Engineer: What is the target, and where is its binding site?

Analyst: It is the immunity protein Imm6 from Bacillota. The site spans helices and loops that mix acidic, polar and hydrophobic side chains. Every structure and binding effect here is computed rather than measured, however plausible it seems.

Engineer: The target sequence is: MNQFDNLSVDAKVTYLLSLTELIISNISNSEGYDVAVESIEKCWEWVKFKNIEPHNLYHYLENMDENDVMTYMQIEDDKKRESVWICIGNALAYTIWEAYQYNKEKYLPQTIESVDYNTIESFITNFDQVYLDNVLADKLLNYLEIKYSKDSNEQVDINLIKTYIIEIVEK

The starting design, a 78-residue minibinder, is: DILEILEREYEFLSKEIEEFKEEAEKRKEELKKQLEELNLSDEIKKDIIKEFEYEVEDVYRAYKLARWGVLYLIKQLR

On the binder's second helix, Arg67 forms a salt bridge with target Glu66, and Leu71 rests against target Gln74. Would Arg67Ser with Leu71Ile make the binder better?

Analyst: Probably not; predicted binding is worse. Neither new residue keeps a steady contact. Losing the salt bridge may matter, but this mutant cannot separate the two replacements.

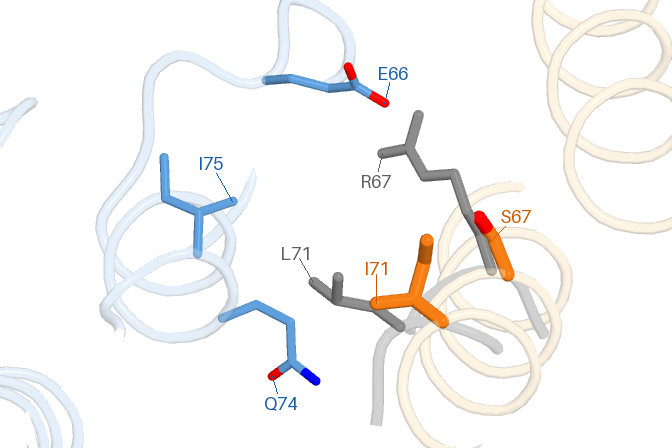
Arg67Ser and Leu71Ile near target Glu66, Gln74 and Ile75, with old side chains gray, new ones orange and target residues blue. Dashes in these pictures mark polar contacts in a single prediction; the discussion ignores those that don't recur across predictions.

Engineer: Binder Lys64 pairs with target Glu62 and Asp68, and binder Leu71 still meets target Gln74. Is Lys64Arg with Leu71Tyr affinity-enhancing, affinity-reducing or affinity-neutral?

Analyst: Affinity-enhancing in the prediction, so both carry forward. Arg64 keeps the bridge to target Asp68 and hydrogen-bonds to target Thr71 and the Asn63 backbone, while Tyr71 lies against target Ile75. Arginine's broad, donor-rich tip may suit this polar patch, though either replacement could be responsible.

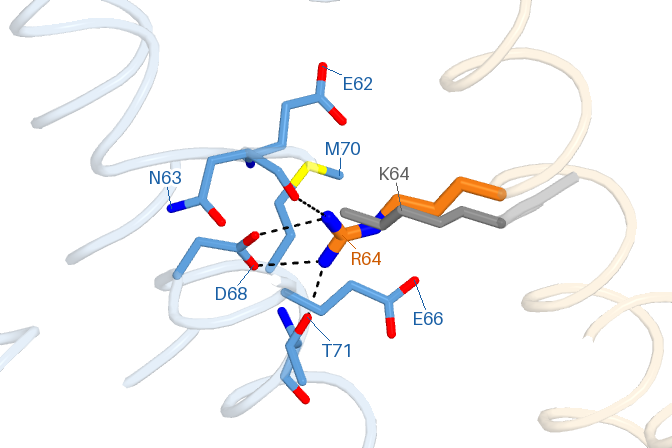
Lys64Arg among target Glu62, Asn63, Asp68 and Thr71.

Engineer: Binder Glu57 hydrogen-bonds to target His55 and His59. I only have budget for mutants that improve binding. Does Glu57Arg qualify?

Analyst: It doesn't; predicted binding falls sharply. Arg57 lies against target Tyr58 and Pro109 instead. Giving up both histidine bonds for a long, positive side chain is the likely cost.

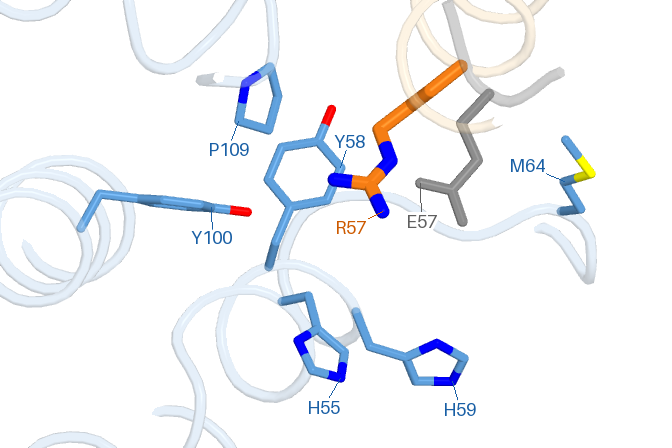
Glu57Arg with target His55, Tyr58, His59 and Pro109.

Engineer: Lys21, on the binder's first helix, touches target Met64 and bonds to its backbone. Binder Tyr60 covers target Asn63, Met64 and Glu66, hydrogen-bonding there too. How should Lys21Leu with Tyr60Leu rank against the best design so far?

Analyst: Far below it, as modelled. No reliable binding arrangement emerges, so new contacts cannot be read. Leucine side chains cannot hydrogen-bond, which may undo the hold on this target loop.

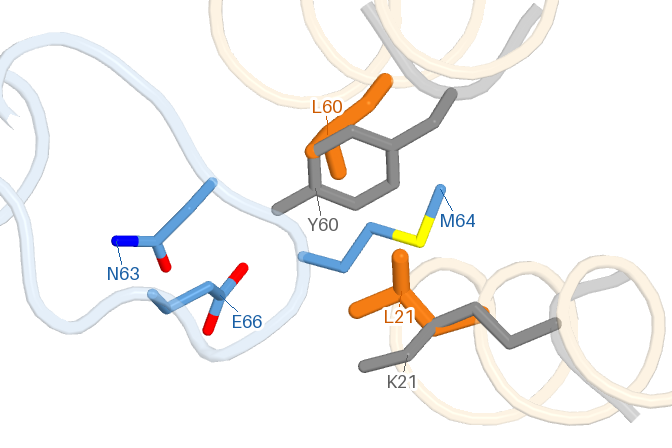
Lys21Leu and Tyr60Leu beside target Asn63, Met64 and Glu66.

Engineer: Binder Lys75 bonds to the backbone of target Gln74 and Glu76. Would Lys75Glu help, together with Tyr60Leu at that same loop contact?

Analyst: Probably not; the prediction is far worse, and the binder's placement is uncertain. Glutamate cannot donate lysine's hydrogen bonds. Both mutants lacking Tyr60 fare badly, which implicates that replacement without isolating it.

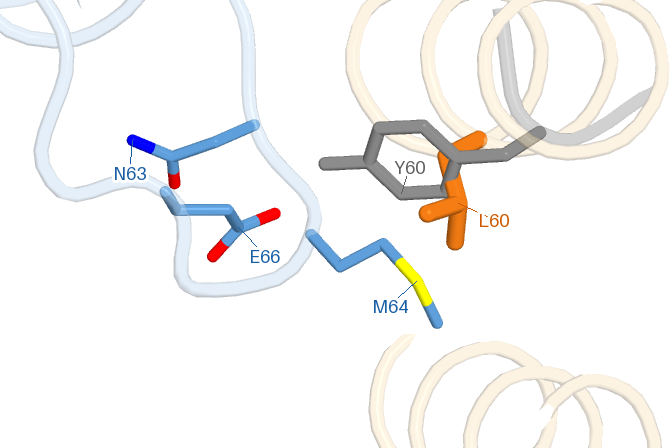
Tyr60Leu beside target Asn63, Met64 and Glu66.

Engineer: Binder Trp68 leans on target Gln74. How would you categorise Trp68Gly?

Analyst: As affinity-enhancing by computation, and it is kept. The Gly68 backbone hydrogen-bonds to target Gln74, and binder Arg64 gains contact with target Glu62. Glycine usually destabilises helices, but removing the bulky ring may allow a closer fit.

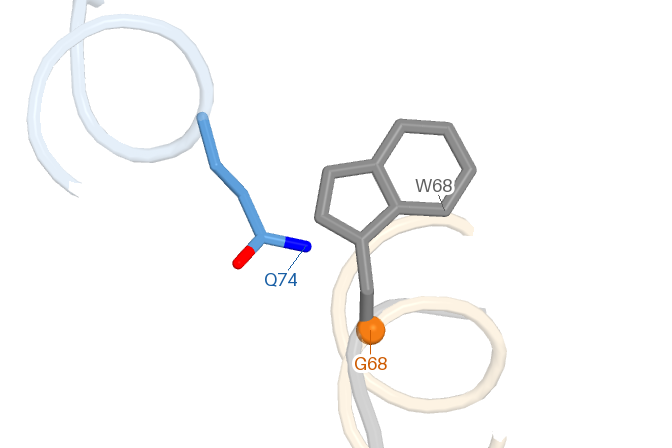
Trp68Gly next to target Gln74.

Engineer: Binder Asp42 and Glu51 have no steady contacts. Binder Tyr54 touches target His55 and Tyr107, while binder Arg61 bonds to target Tyr58 and Tyr107. Does combining Asp42Lys, Glu51Lys, Tyr54Lys and Arg61His qualify for my budget?

Analyst: It qualifies; predicted binding goes up, and all four carry forward. Lys42 has no steady partner, but Lys51 and Lys54 lie against target Tyr107. Lys54 also bonds to the target's Leu108 backbone and pairs with its Glu113. His61 hydrogen-bonds to target Glu62 and Thr111, and binder Asp47 now engages target Lys106 and Tyr107. Added positive charge may suit this acidic target, but no single replacement can take the credit.

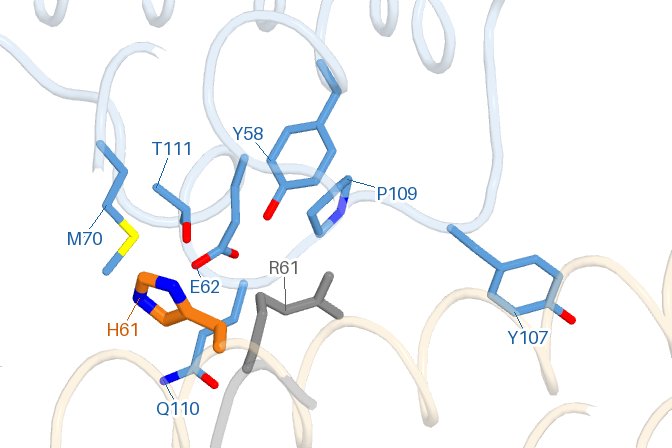
Arg61His among target Tyr58, Glu62, Met70, Tyr107 and Thr111.

Engineer: Binder Ile44, early in the second helix, has no lasting target contact. Where does Ile44Glu rank?

Analyst: About level with the best design so far in predicted binding. Glu44 finds no partner either, which probably explains it. Ile44 stays.

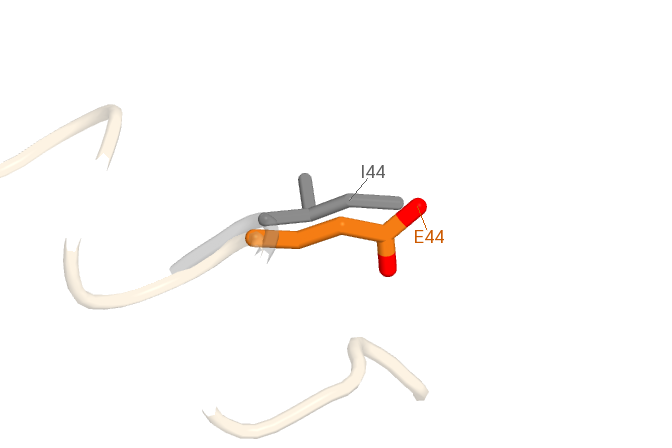
Ile44Glu, with no target residue close enough to draw.

Engineer: Binder Ile17 grazes target Glu66, which pairs with binder Arg67. Binder Lys50 and Lys51 touch target Tyr107, and Lys50 bridges to target Glu105. Would Ile17Val, Lys50Glu, Lys51Ile and Arg67Gly together improve things?

Analyst: Probably not; modelled binding is far worse, with no dependable placement. Removing two positive partners of target glutamates is a plausible cause, though four replacements share the blame.

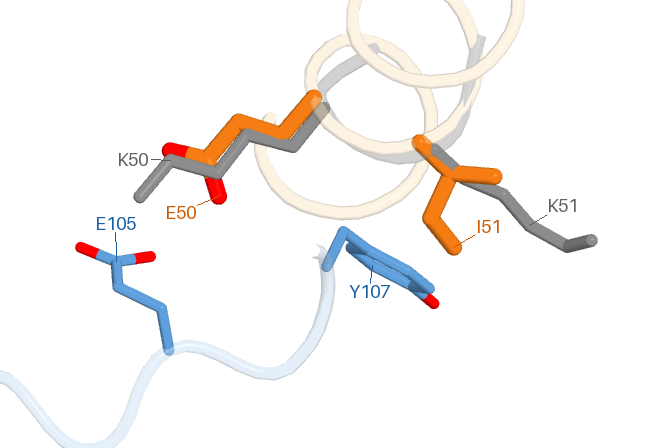
Lys50Glu and Lys51Ile, laid onto the earlier design's pose, near target Glu105 and Tyr107.

Engineer: Binder Tyr71 now touches target Gln74 and Ile75. Which category fits Tyr71Ile?

Analyst: Roughly affinity-neutral, as predicted, so Tyr71 stays. Ile71 keeps only target Gln74, while binder Arg64 gains a backbone hydrogen bond with that residue and binder Leu65 meets target Met70. These gains may offset the lost ring contact.

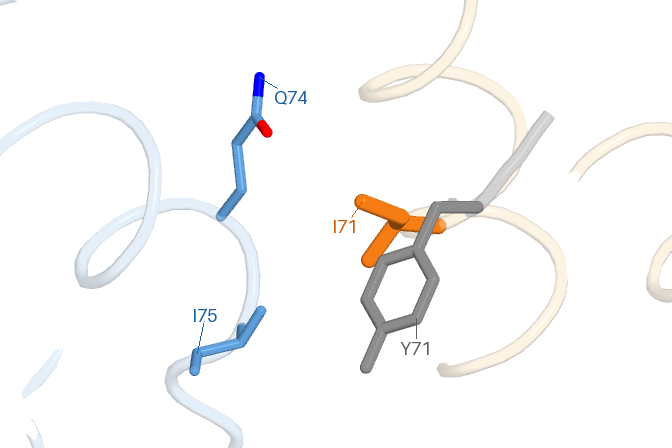
Tyr71Ile beside target Gln74 and Ile75.

Engineer: Binder Lys51 and Lys54 rest on target Tyr107, with Lys54 also holding target Leu108 and Glu113. Does Lys51Met with Lys54Tyr earn a place in my budget?

Analyst: It doesn't; expected binding goes down. Met51 still touches target Tyr107, and Tyr54 meets target His55, Tyr107 and Pro109 and bonds to Tyr100. That apparently fails to repay the lost bridge to target Glu113 and the lost contacts of binder Asp47.

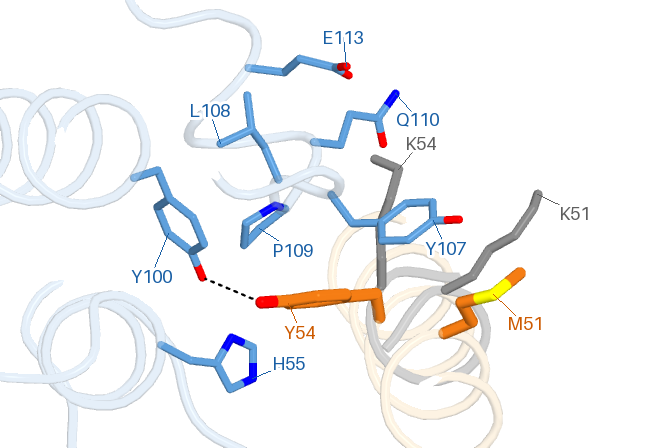
Lys51Met and Lys54Tyr with target His55, Tyr100, Tyr107 and Glu113.

Engineer: Binder Asp58 touches target Gln110 and bonds to its backbone. How does Asp58Tyr rank when joined by Lys51Ser, at the contact with target Tyr107?

Analyst: Below the best design so far, by prediction. Both new residues keep their neighbours, but the bond to target Gln110 disappears, as do hydrogen bonds from binder Asp47 and Lys54. The hold on this target loop probably loosens.

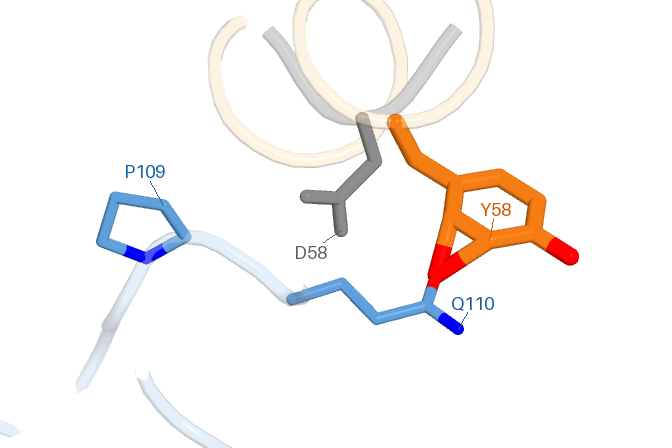
Asp58Tyr beside target Pro109 and Gln110.

Engineer: Binder Ile17 brushes target Glu66, binder Lys54 holds target Leu108 and Glu113, and binder Lys75 bonds to target Gln74 and Glu76. Would Ile17Leu, Lys54Arg and Lys75Arg make a better binder?

Analyst: Probably not; it is predicted to be worse. Leu17 remains marginal. Arg54 switches its salt bridge to target Glu105 and leaves Leu108, while Arg75 trades target Glu76 for Glu82. Binder Asp47 also loses bonds, suggesting that geometry matters even when charge is preserved.

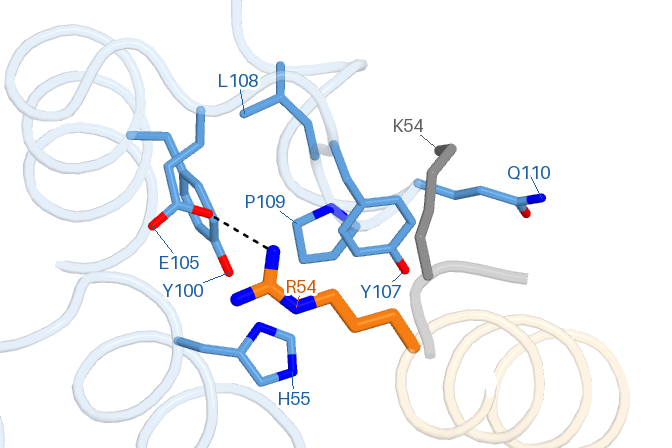
Lys54Arg among target His55, Glu105, Tyr107 and Leu108.

Engineer: Binder Leu65 only skims target Met70, and binder Lys75 retains those backbone bonds. Categorise Leu65Ala with Lys75Leu.

Analyst: Affinity-reducing in the model, and the binder shifts position. Ala65 meets target Gln110, while Leu75 scarcely reaches target Glu82 and Ile86. Losing lysine's hydrogen bonds may free this end of the helix, though the alanine could contribute.

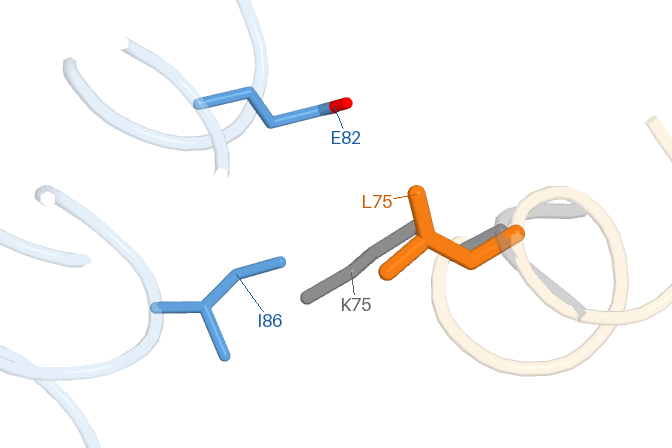
Lys75Leu near target Glu82 and Ile86, with the old binder laid onto the new pose.

Engineer: Binder Lys15 has no steady contact, binder Glu57 now merely touches target His55, and binder Tyr71 meets target Gln74 and Ile75. Do Lys15Gly, Glu57Tyr and Tyr71Ile together qualify for funding?

Analyst: They qualify; computed binding rises, and all three are kept. Tyr57 nestles against target Tyr58, His59 and Met64 and hydrogen-bonds to His59. Gly15 has no partner, Ile71 touches target Gln74, and binder Lys54 loses its salt bridge. Since Tyr71Ile alone looks neutral, the new ring at 57 is a plausible contributor, but it is not isolated.

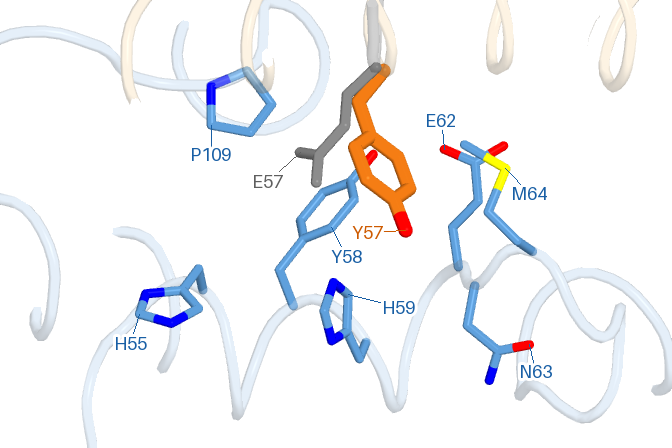
Glu57Tyr among target His55, Tyr58, His59 and Met64.

Engineer: Binder Asp58 bonds to the target's Gln110 backbone, and binder His61 to target Glu62 and Thr111. Where should Asp58Asn with His61Tyr rank?

Analyst: Far below the best design so far in predicted binding. Asn58 keeps the backbone bond. Tyr61 still touches target Glu62, Met70 and Thr111 but makes neither of histidine's hydrogen bonds. The larger ring may fit poorly, although the charge lost at 58 could also matter.

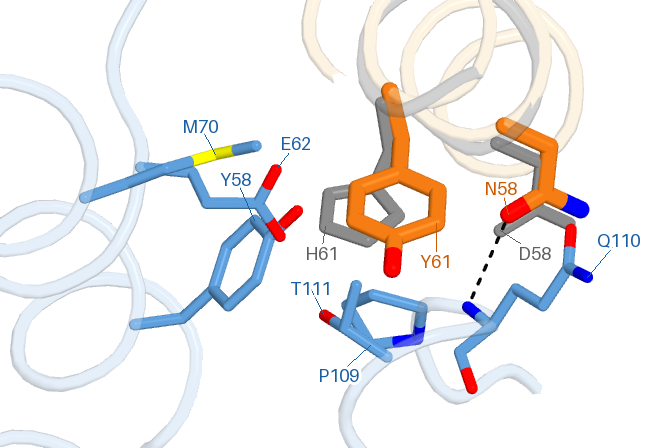
Asp58Asn and His61Tyr with target Glu62, Met70, Gln110 and Thr111.

Engineer: Binder Lys50 pairs with target Glu105, while binder Tyr57 and Asp58 bond to target His59 and Gln110 respectively. Would Lys50Arg, Tyr57Phe and Asp58Ser be an improvement?

Analyst: Probably not; modelled binding is worse. Arg50 leaves target Glu105 for His55, Phe57 lacks the hydroxyl for target His59, and Ser58 bonds to target Gln110. The lost salt bridge and hydroxyl bond may outweigh the gains.

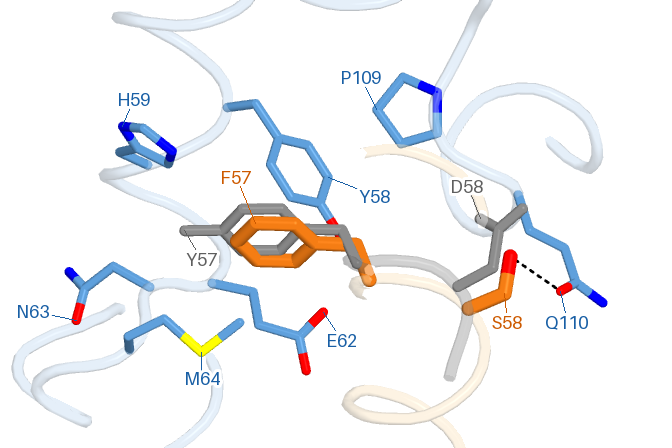
Tyr57Phe and Asp58Ser near target Tyr58, His59, Met64 and Gln110.

Engineer: Which design is best overall?

Analyst: The one carrying Lys15Gly, Asp42Lys, Glu51Lys, Tyr54Lys, Glu57Tyr, Arg61His, Lys64Arg, Trp68Gly and Leu71Ile. It is predicted to bind far better than the start, with a confidently modelled interface. Its sequence is: DILEILEREYEFLSGEIEEFKEEAEKRKEELKKQLEELNLSKEIKKDIIKKFEKEVYDVYHAYRLARGGVIYLIKQLR

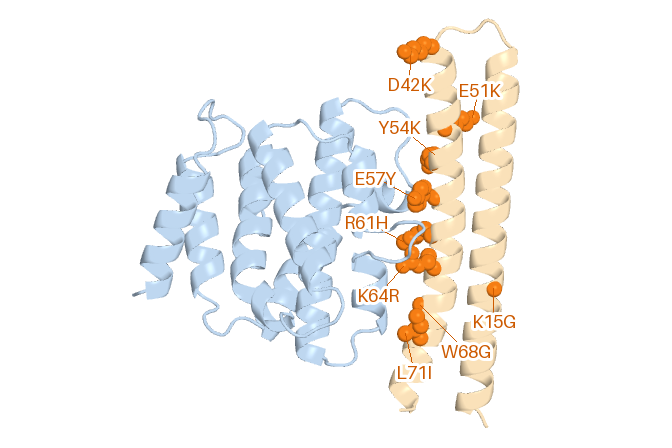
The whole final complex, with the target pale blue, the binder pale orange and side chains that differ from the start as orange spheres.

Engineer: So what does this target want from a binder?

Analyst: The predictions favor an interface carried by the binder's second helix, helped by Lys21 on the first. At its centre, they favor rings that also hydrogen-bond: binder Tyr57 with target His59, binder Tyr60 with the target's Asn63 backbone, and binder His61 with target Glu62 and Thr111.

Around these, they favor positive side chains, with binder Lys50, Arg64, Arg67 and Lys75 facing target Glu105, Asp68, Glu66 and Glu82 respectively. Binder Asp47, Lys51, Lys54 and Asp58 hold the target loop from Lys106 to Gln110. Binder position 68 does better with glycine than tryptophan, and 71 accepts tyrosine or isoleucine.

They disfavor arginine at binder position 57. Leucine at 60, tyrosine at 61, and removing or reversing those positive charges also look best avoided, though that evidence comes from mutants with several replacements.